Researcher: The target is Centrosomal protein of 44 kDa: MATGDLKRSLRKLEKVLRLLNYPKEVDYVGLMKGDTAAALPIISYSLTSYSPYVTEYLMECNVELIAKNDVRFIDTVYKLLRDQFDHKPILTKKQFLQHGFAEWKIQIICDILNCVIKKHKELCGANKTPSQPRKKISQNHSEPSSSNEKTPAEPVSIDVTGRFMTSGKVEKIQRKCAV

The starting design is a 94-residue minibinder: GGDEEEIISNLKDLFKLFQELAAENGVSKEDLQEEYQDFMANVADLLDNDDDDDDDDYYDEEETPENKKIIKQGKVQDAFTSRMIDFIESKKSQ

Predicted complex (target, then binder):
């Protein structure tokens, strides 16, 4: 719950990002200013790259994980929070898209990440069978497959304007069209 | 009352974050403290003069007491945060 304490919200976010093994740098200045663009890579990672189980679940629910722009992406996020996670964000979609509301946006990010972690655990528990074939998705850890050379395949690409790298450097990224 | 005290308490805690950020960026603690004290001296006036203006926010649904509180706190915190960050950035560029 938001308490008007931005520092506490940032610490919560850092803890949750560690739980997800978030691999990119975080735009903390953007987050502190309430810049929505700073939030999008984090949310996108949680939905498309953290857990193949969650990503597959959302695709089976017909959630559109590929969006034309930030507004469409956030619209999708708000719908999935309502429909799949039964969670009402503290800010409206309009407020989330506007500049400002830094602490509340950070709290919403944390809420999204926690919903994803919870769903991941539910799906992993439900799919725990000894005879199940191996799954190879981004962030696959070794032990189960004995194959050590697996290249992760991204299940869905979500473009966020102006933030993603193309060759290990930060450059403006073109919106990905469906292939 | 209680809402103003809560906002002031949250800004005081938030200032600790900017003290750390200023130290990391080589910005004088005394200069940051002065900027903070100037903002805090005007918080009560800011809350009295700047609250409840219909032009500042759009309302999609009915206006609840909790939503009014979020908007008011958000405006004050955004103003504080922007001022501290801009101050730190301006000083580290000198």
């Amino acid at each position: 719950m938001a308490t008007g304490d931005l520092k506490r919200s940032l610490r919560k976010l850092e803890k949750v990002l560690r739980l997800l093994n978030y691999p990119k740098e975080v735009d903390y200045v953007g987050l502190m200013k309430g810049d929505t663009a700073a939030a999008l890579p984090i949310i996108s990672y949680s939905l498309t790259s953290y857990s193949p189980y969650v990503t597959e679940y959302l695709m089976e629910c017909n959630v559109e994980l590929i969006a034309k722009n930030d507004v469409r992406f956030i619209d999708t996020v708000y719908k999935l929070l309502r429909d799949q996670f039964d969670h009402k964000p503290i800010l409206t979609k309009k407020q989330f898209l506007q500049h400002g509301f830094a602490e509340w946006k950070i709290q919403i990010i944390c809420d999204i990440l926690n919903c994803v972690i919870k769903k991941h655990k539910e799906l992993c528990g439900a799919n725990k069978t000894p005879s199940q074939p191996r799954k190879k998705i981004s962030q696959n850890h070794s032990e189960p497959s004995s194959s050590n050379e697996k290249t992760p395949a991204e299940p869905v690409s979500i473009d966020v304007t102006g933030r993603f790298m193309t060759s290990g450097k930060v450059e403006k990224i073109q919106r990905k069209c469906a292939v | 009352g209680g809402d103003e005290e809560e906002i002031i308490s949250n800004l005081k805690d938030l200032f600790k974050l900017f003290q750390e950020l200023a130290a990391e960026n080589g910005v004088s603690k005394e200069d940051l403290q002065e900027e903070y004290q100037d903002f805090m001296a005007n918080v009560a006036d800011l809350l009295d003069n700047d609250d409840d203006d219909d032009d500042d926010d759009y309302y999609d649904e009915e206006e609840t007491p909790e939503n009014k509180k979020i908007i008011k706190q958000g405006k004050v915190q955004d103003a504080f945060t922007s001022r501290m960050i801009d101050f730190i950035e301006s000083k580290k560029s000198q």

What is the site like?

Modeller: It draws on the target's N-terminal residues, Thr3 to Leu10, a helix bearing Val29, Met32 and Lys33, and loops and helices from Ile90 to Trp104. All structures and binding changes here are computed predictions, not measurements. The starting design, our first reference, cannot be placed reliably on the target.

Researcher: What does L21M+G74A do, in binder helices 1 and 4?

Modeller: It ranks far better and becomes the reference. A defined pose appears, with Ala74 against the target's Phe101 and Trp104, and Met21 grazing its Val29 and Met32. Alanine plausibly steadies the helix while offering the rings a methyl group, though neither mutation is tested alone.

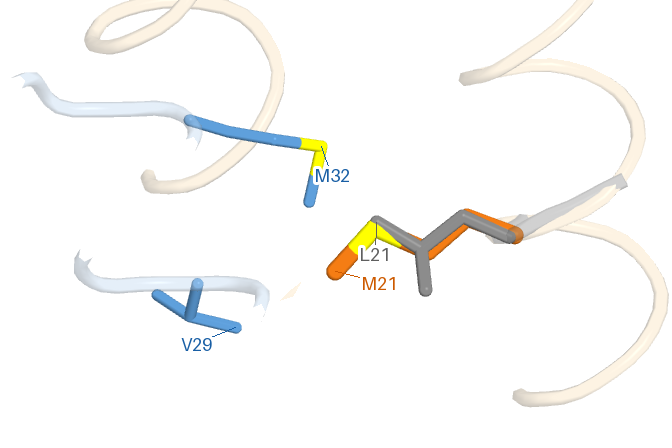
L21M beside target Val29 and Met32, with the old side chain gray, the new one orange and target residues blue. The close-ups each come from a single predicted structure, whose polar contacts are dashed; the description keeps to bonds found in a majority of the models.

Researcher: And L14I+I85M, in the same helices?

Modeller: That pair underperforms in silico. Residue 14 still meets target Leu6, and Met85 adds target Val29 to the existing Met32 and Lys33 contacts. The pose shifts and gains packing elsewhere, so the contacts don't explain the decline.

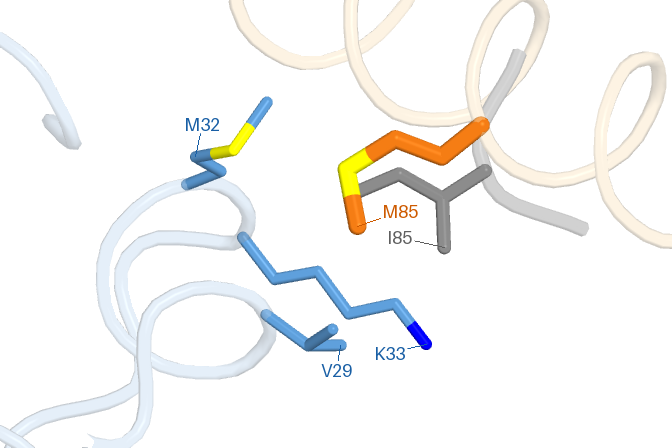
I85M with target Val29, Met32 and Lys33.

Researcher: What about Q77I+T81M, both in helix 4?

Modeller: The calculation strongly disfavors it, and no reliable placement remains. In the reference, Gln77 hydrogen-bonds to target Glu103 and leans on Trp104, while Thr81 meets target Met32. Isoleucine cannot make that bond, and methionine may crowd its spot.

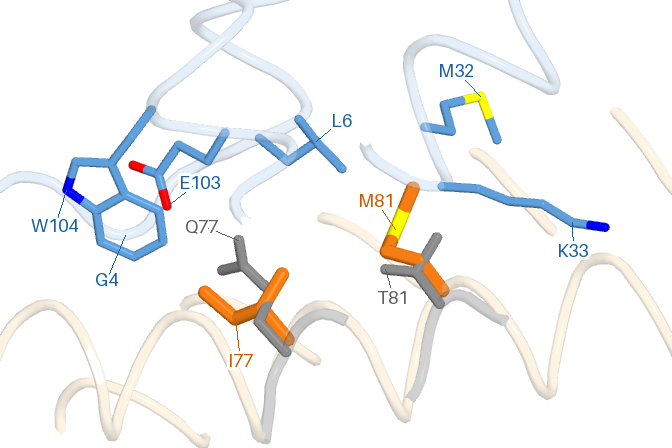
Q77I+T81M with target Gly4, Leu6, Met32, Lys33, Glu103 and Trp104.

Researcher: How does I71M+A74V fare, earlier in that helix?

Modeller: It ranks far worse. Both positions keep their aromatic partners, but the pose moves. Despite new hydrogen bonds to the target backbone, binder Asn67 loses target Gln95, and binder Ile70 loses Phe101. Valine's extra bulk may displace the helix, although Met71 could contribute.

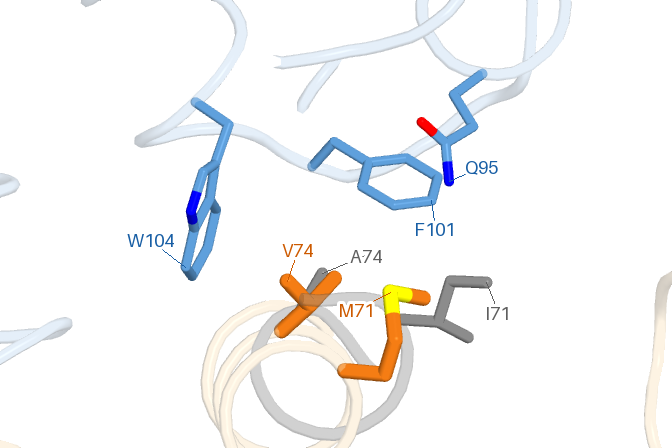
I71M+A74V with target Gln95, Phe101 and Trp104.

Researcher: What happens with L17E+I85L, in helices 1 and 4?

Modeller: The ranking is essentially unchanged, so the reference stays. Glu17 forms a salt bridge with target Lys7 while binder Glu20 loses its own, perhaps an even exchange. Leu85 covers target Met32 and Lys33 as isoleucine does.

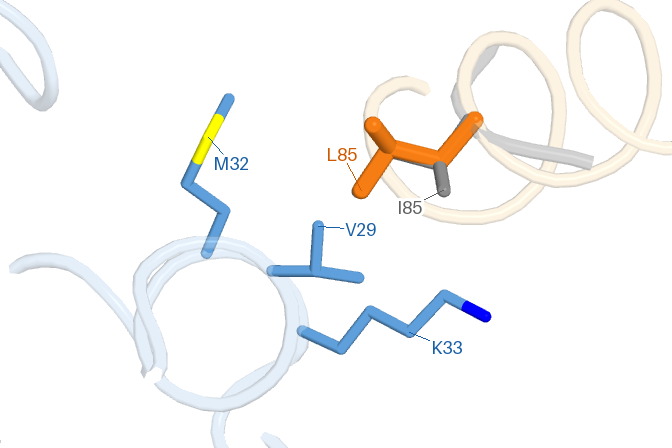
I85L beside target Val29, Met32 and Lys33.

Researcher: And I70V+Q77Y, in helix 4?

Modeller: This is expected to reduce affinity sharply, and the pose becomes uncertain. Ile70 normally nestles against the target's Ile90, Phe101 and Trp104, a space valine may underfill. Tyrosine may also be too large to reproduce Gln77's bond to target Glu103.

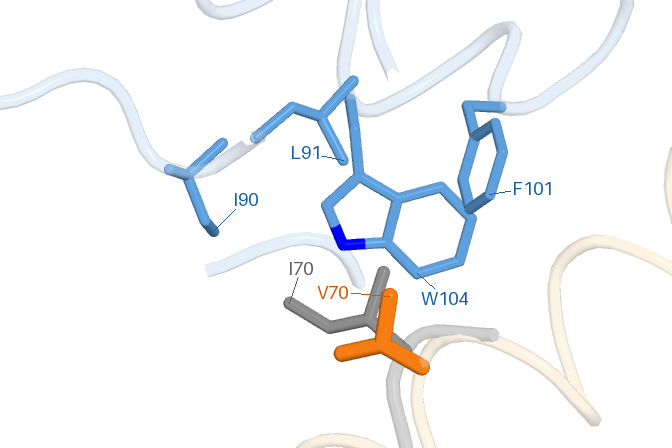
I70V among target Ile90, Leu91, Phe101 and Trp104.

Researcher: What about L14E in helix 1 with S82T in helix 4?

Modeller: L14E+S82T ranks worse, and the pose shifts. Glu14 still reaches target Leu6 but brings a negative charge near target Glu103, which suggests repulsion. Residue 82 only brushes target Lys33 either way.

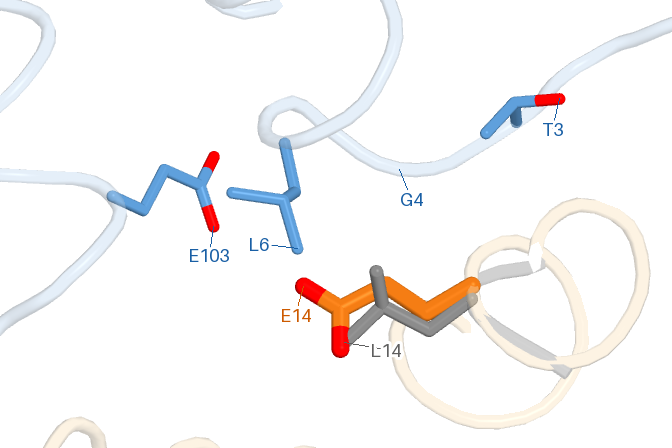
L14E with target Thr3, Gly4, Leu6 and Glu103, the old binder overlaid on the new pose.

Researcher: How does N10L+I85T compare, again in helices 1 and 4?

Modeller: It is disfavored by the calculation. Residue 10 stays against target Gly4. Thr85 meets target Val29 and Lys33 but leaves Met32, which in the shifted pose gains binder Met21 and bonds to binder Thr81 through its backbone. A small polar residue may suit this greasy patch poorly, but its effect isn't isolated.

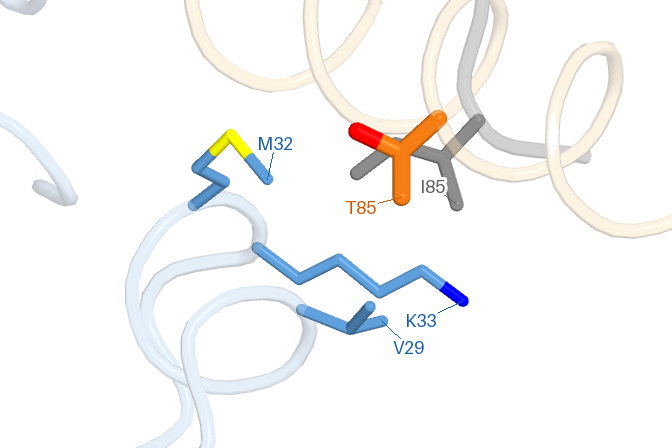
I85T with target Val29, Met32 and Lys33.

Researcher: And E6L+D78V, in those same helices?

Modeller: It underperforms badly in silico, leaving no dependable pose. Glu6 merely skims target Met1, whereas Asp78 sits against target Gly100 and hydrogen-bonds to the backbone of Phe101 and Ala102. Valine's side chain cannot accept those bonds, making it the likelier cause.

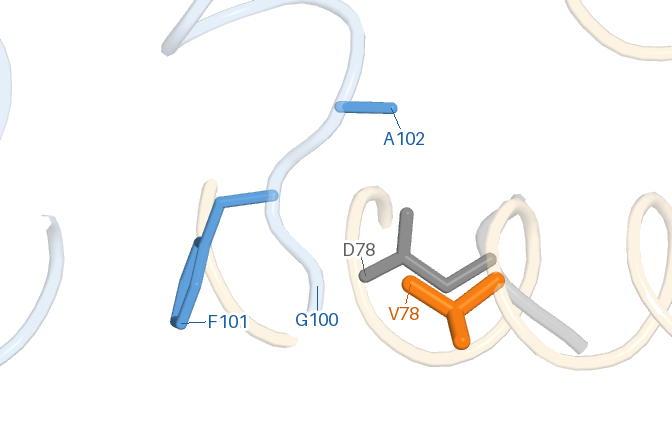
D78V with target Gly100, Phe101 and Ala102, the variant overlaid on the earlier design's pose.

Researcher: What does D60E+N67Q do, in helices 3 and 4?

Modeller: It outperforms the reference in silico, and both mutations carry forward. Gln67 keeps the hydrogen bond to target Gln95 and adds one to the backbone of Ile90, plausibly through its longer reach. Residue 60 gives up a faint contact with target Lys94.

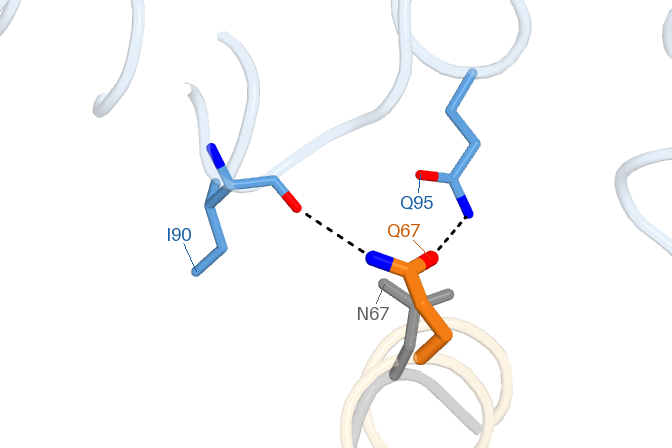
N67Q with target Ile90 and Gln95, the old binder overlaid on the new pose.

Researcher: How about I71N+K75F, in helix 4?

Modeller: This trial ranks worse. Residue 71 trades packing against target Phe101 for a hydrogen bond to Gln95, which may not repay the lost hydrophobic surface. Neither lysine nor phenylalanine at 75 holds a lasting target contact.

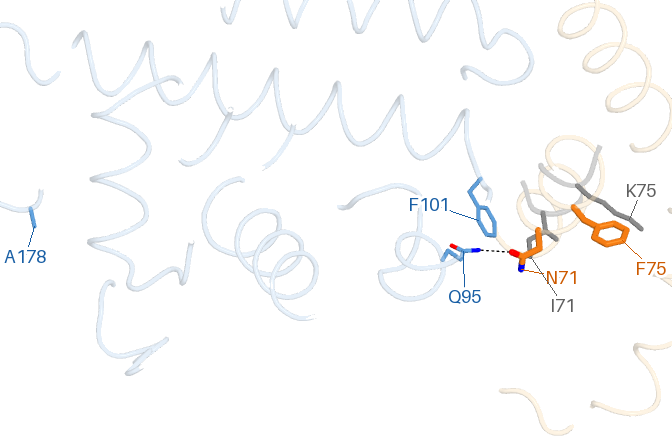
I71N+K75F with target Gln95, Phe101 and Ala178.

Researcher: And D54G+I85L, in helices 3 and 4?

Modeller: Predicted affinity is about level, and the reference stands. Residue 54 has no stable target contact. Leu85 retains target Met32 and Lys33 but drops Val29, which Ile85 reaches in this reference, while binder Gln73 and Gln77 pick up target Thr3 and Gly4. Leucine again looks tolerated.

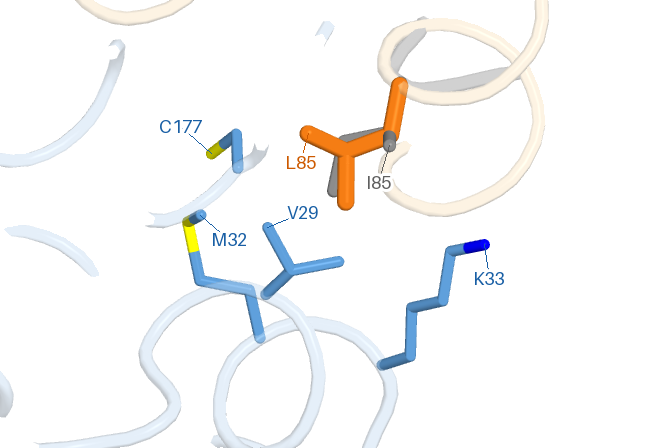
I85L with target Val29, Met32, Lys33 and Cys177, the old binder overlaid on the new pose.

Researcher: What about D53Y+I71N, also in helices 3 and 4?

Modeller: The calculation disfavors it. Residue 53 engages nothing steadily on the target. Asn71 bonds to target Gln95 and this time keeps touching Phe101. Since both Asn71 trials decline, a nonpolar side chain may matter more here than simple contact with the ring.

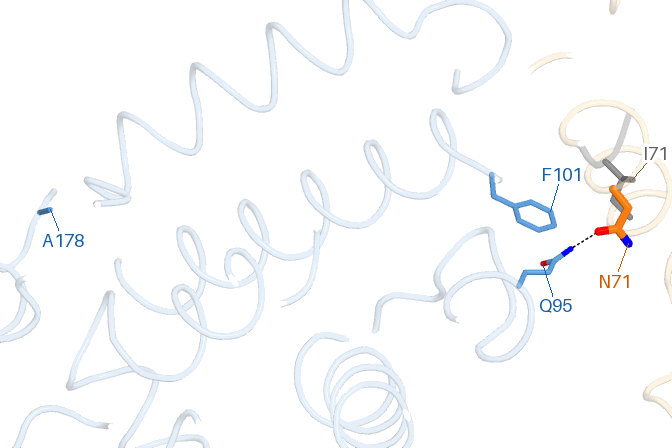
I71N with target Gln95, Phe101 and Ala178.

Researcher: How does E66D+I70T fare, in helix 4?

Modeller: It ranks far worse. Thr70 keeps target Trp104 but loses Ile90 and Phe101, and binder Gln67 loses its bond to target Gln95. Residue 66 has no persistent target contact in either form, so the smaller, more polar residue at 70 is the probable cause.

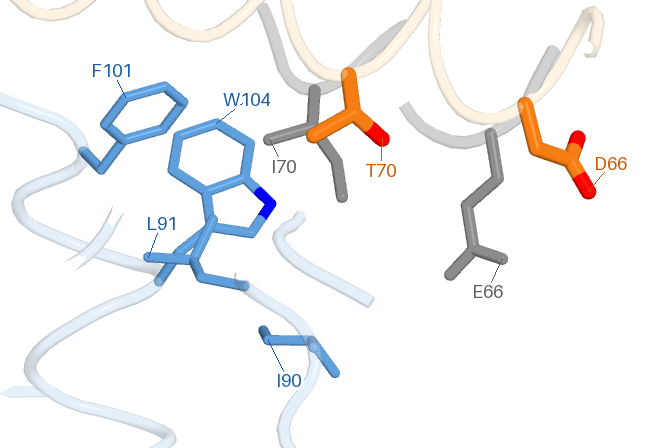
E66D+I70T with target Ile90, Leu91, Phe101 and Trp104.

Researcher: And L14I+A74F, in helices 1 and 4?

Modeller: A large loss of affinity is expected, and the binder has no convincing placement. Phenylalanine probably cannot fit where Ala74 meets target Phe101 and Trp104. L14I, beside target Leu6, also appears in an earlier disfavored pair and may share the blame.

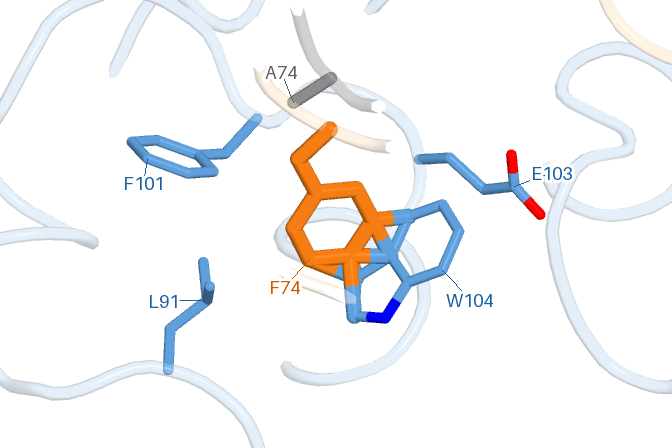
A74F with target Leu91, Phe101, Glu103 and Trp104.

Researcher: What does N10Q+Q73K do, in the same helices?

Modeller: It is favored by the calculation and becomes the reference. Lys73 preserves the packing against target Trp104 and adds a salt bridge to Glu103 and a hydrogen bond to the Gly4 backbone. Lysine seems well suited, with a nonpolar stem and a charged tip. Residue 10 loosens from target Gly4 to skim Thr3 through Asp5, while binder Asp13 and Leu14 gain target Lys7, so either mutation may help.

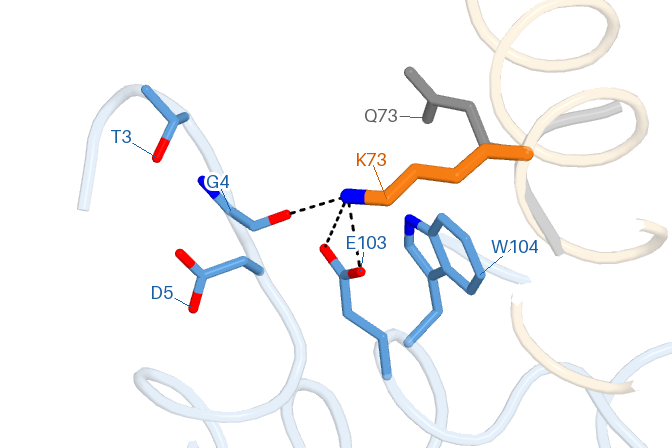
Q73K with target Thr3, Gly4, Asp5, Glu103 and Trp104.

Researcher: How about E6S+D78L, in helices 1 and 4?

Modeller: It underperforms in silico. Residue 6 has no lasting target contact before or after. The binder adopts a different pose, with Leu78 against target Glu14 and Tyr28. As with valine, the backbone bonds to target Phe101 and Ala102 are gone, suggesting that Asp78 helps fix the orientation.

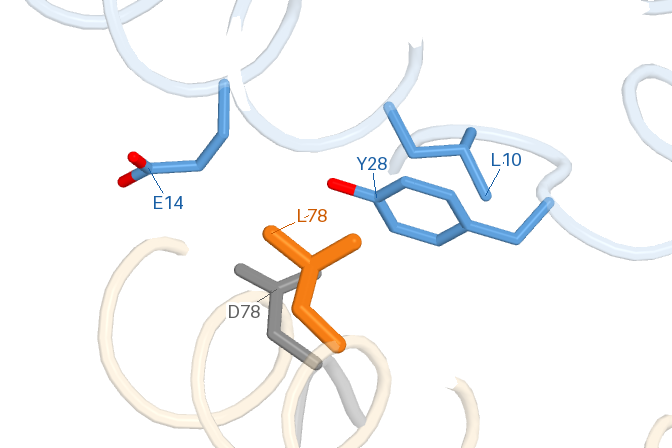
D78L with target Leu10, Glu14 and Tyr28, the old binder overlaid on the new pose.

Researcher: Which design is best overall?

Modeller: The one carrying N10Q+L21M+D60E+N67Q+Q73K+G74A, which ranks far better than the start and has a confidently predicted interface. Its sequence is: GGDEEEIISQLKDLFKLFQEMAAENGVSKEDLQEEYQDFMANVADLLDNDDDDDDDDYYEEEETPEQKKIIKKAKVQDAFTSRMIDFIESKKSQ

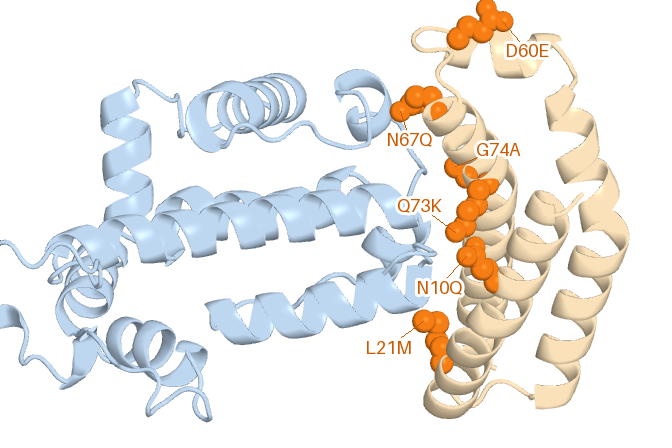
The final complex, with the target pale blue, the binder pale orange and side chains that differ from the start as orange spheres.

Researcher: So what does this target want from a binder?

Modeller: The predictions favor an interface carried by binder helix 4, though paired mutations make individual roles inferences. At its center, hydrophobic Ile70 and small Ala74 fit against target Phe101 and Trp104. Polar binder residues surround them: Gln67 reaches target Gln95 and the Ile90 backbone, Lys73 and Gln77 engage target Glu103, and Asp78 bonds to the backbone of target Phe101 and Ala102. Isoleucine or leucine at binder position 85 covers target Met32 and Lys33. Helix 1 lends support, with Leu14 against target Leu6, Asp13 paired with target Lys7, and Met21 against target Met32.

The calculation disfavors designs with more bulk at binder position 74, smaller residues at 70, asparagine at 71, an acid at 14, or hydrophobic replacements for the hydrogen-bonding side chains at 77 and 78.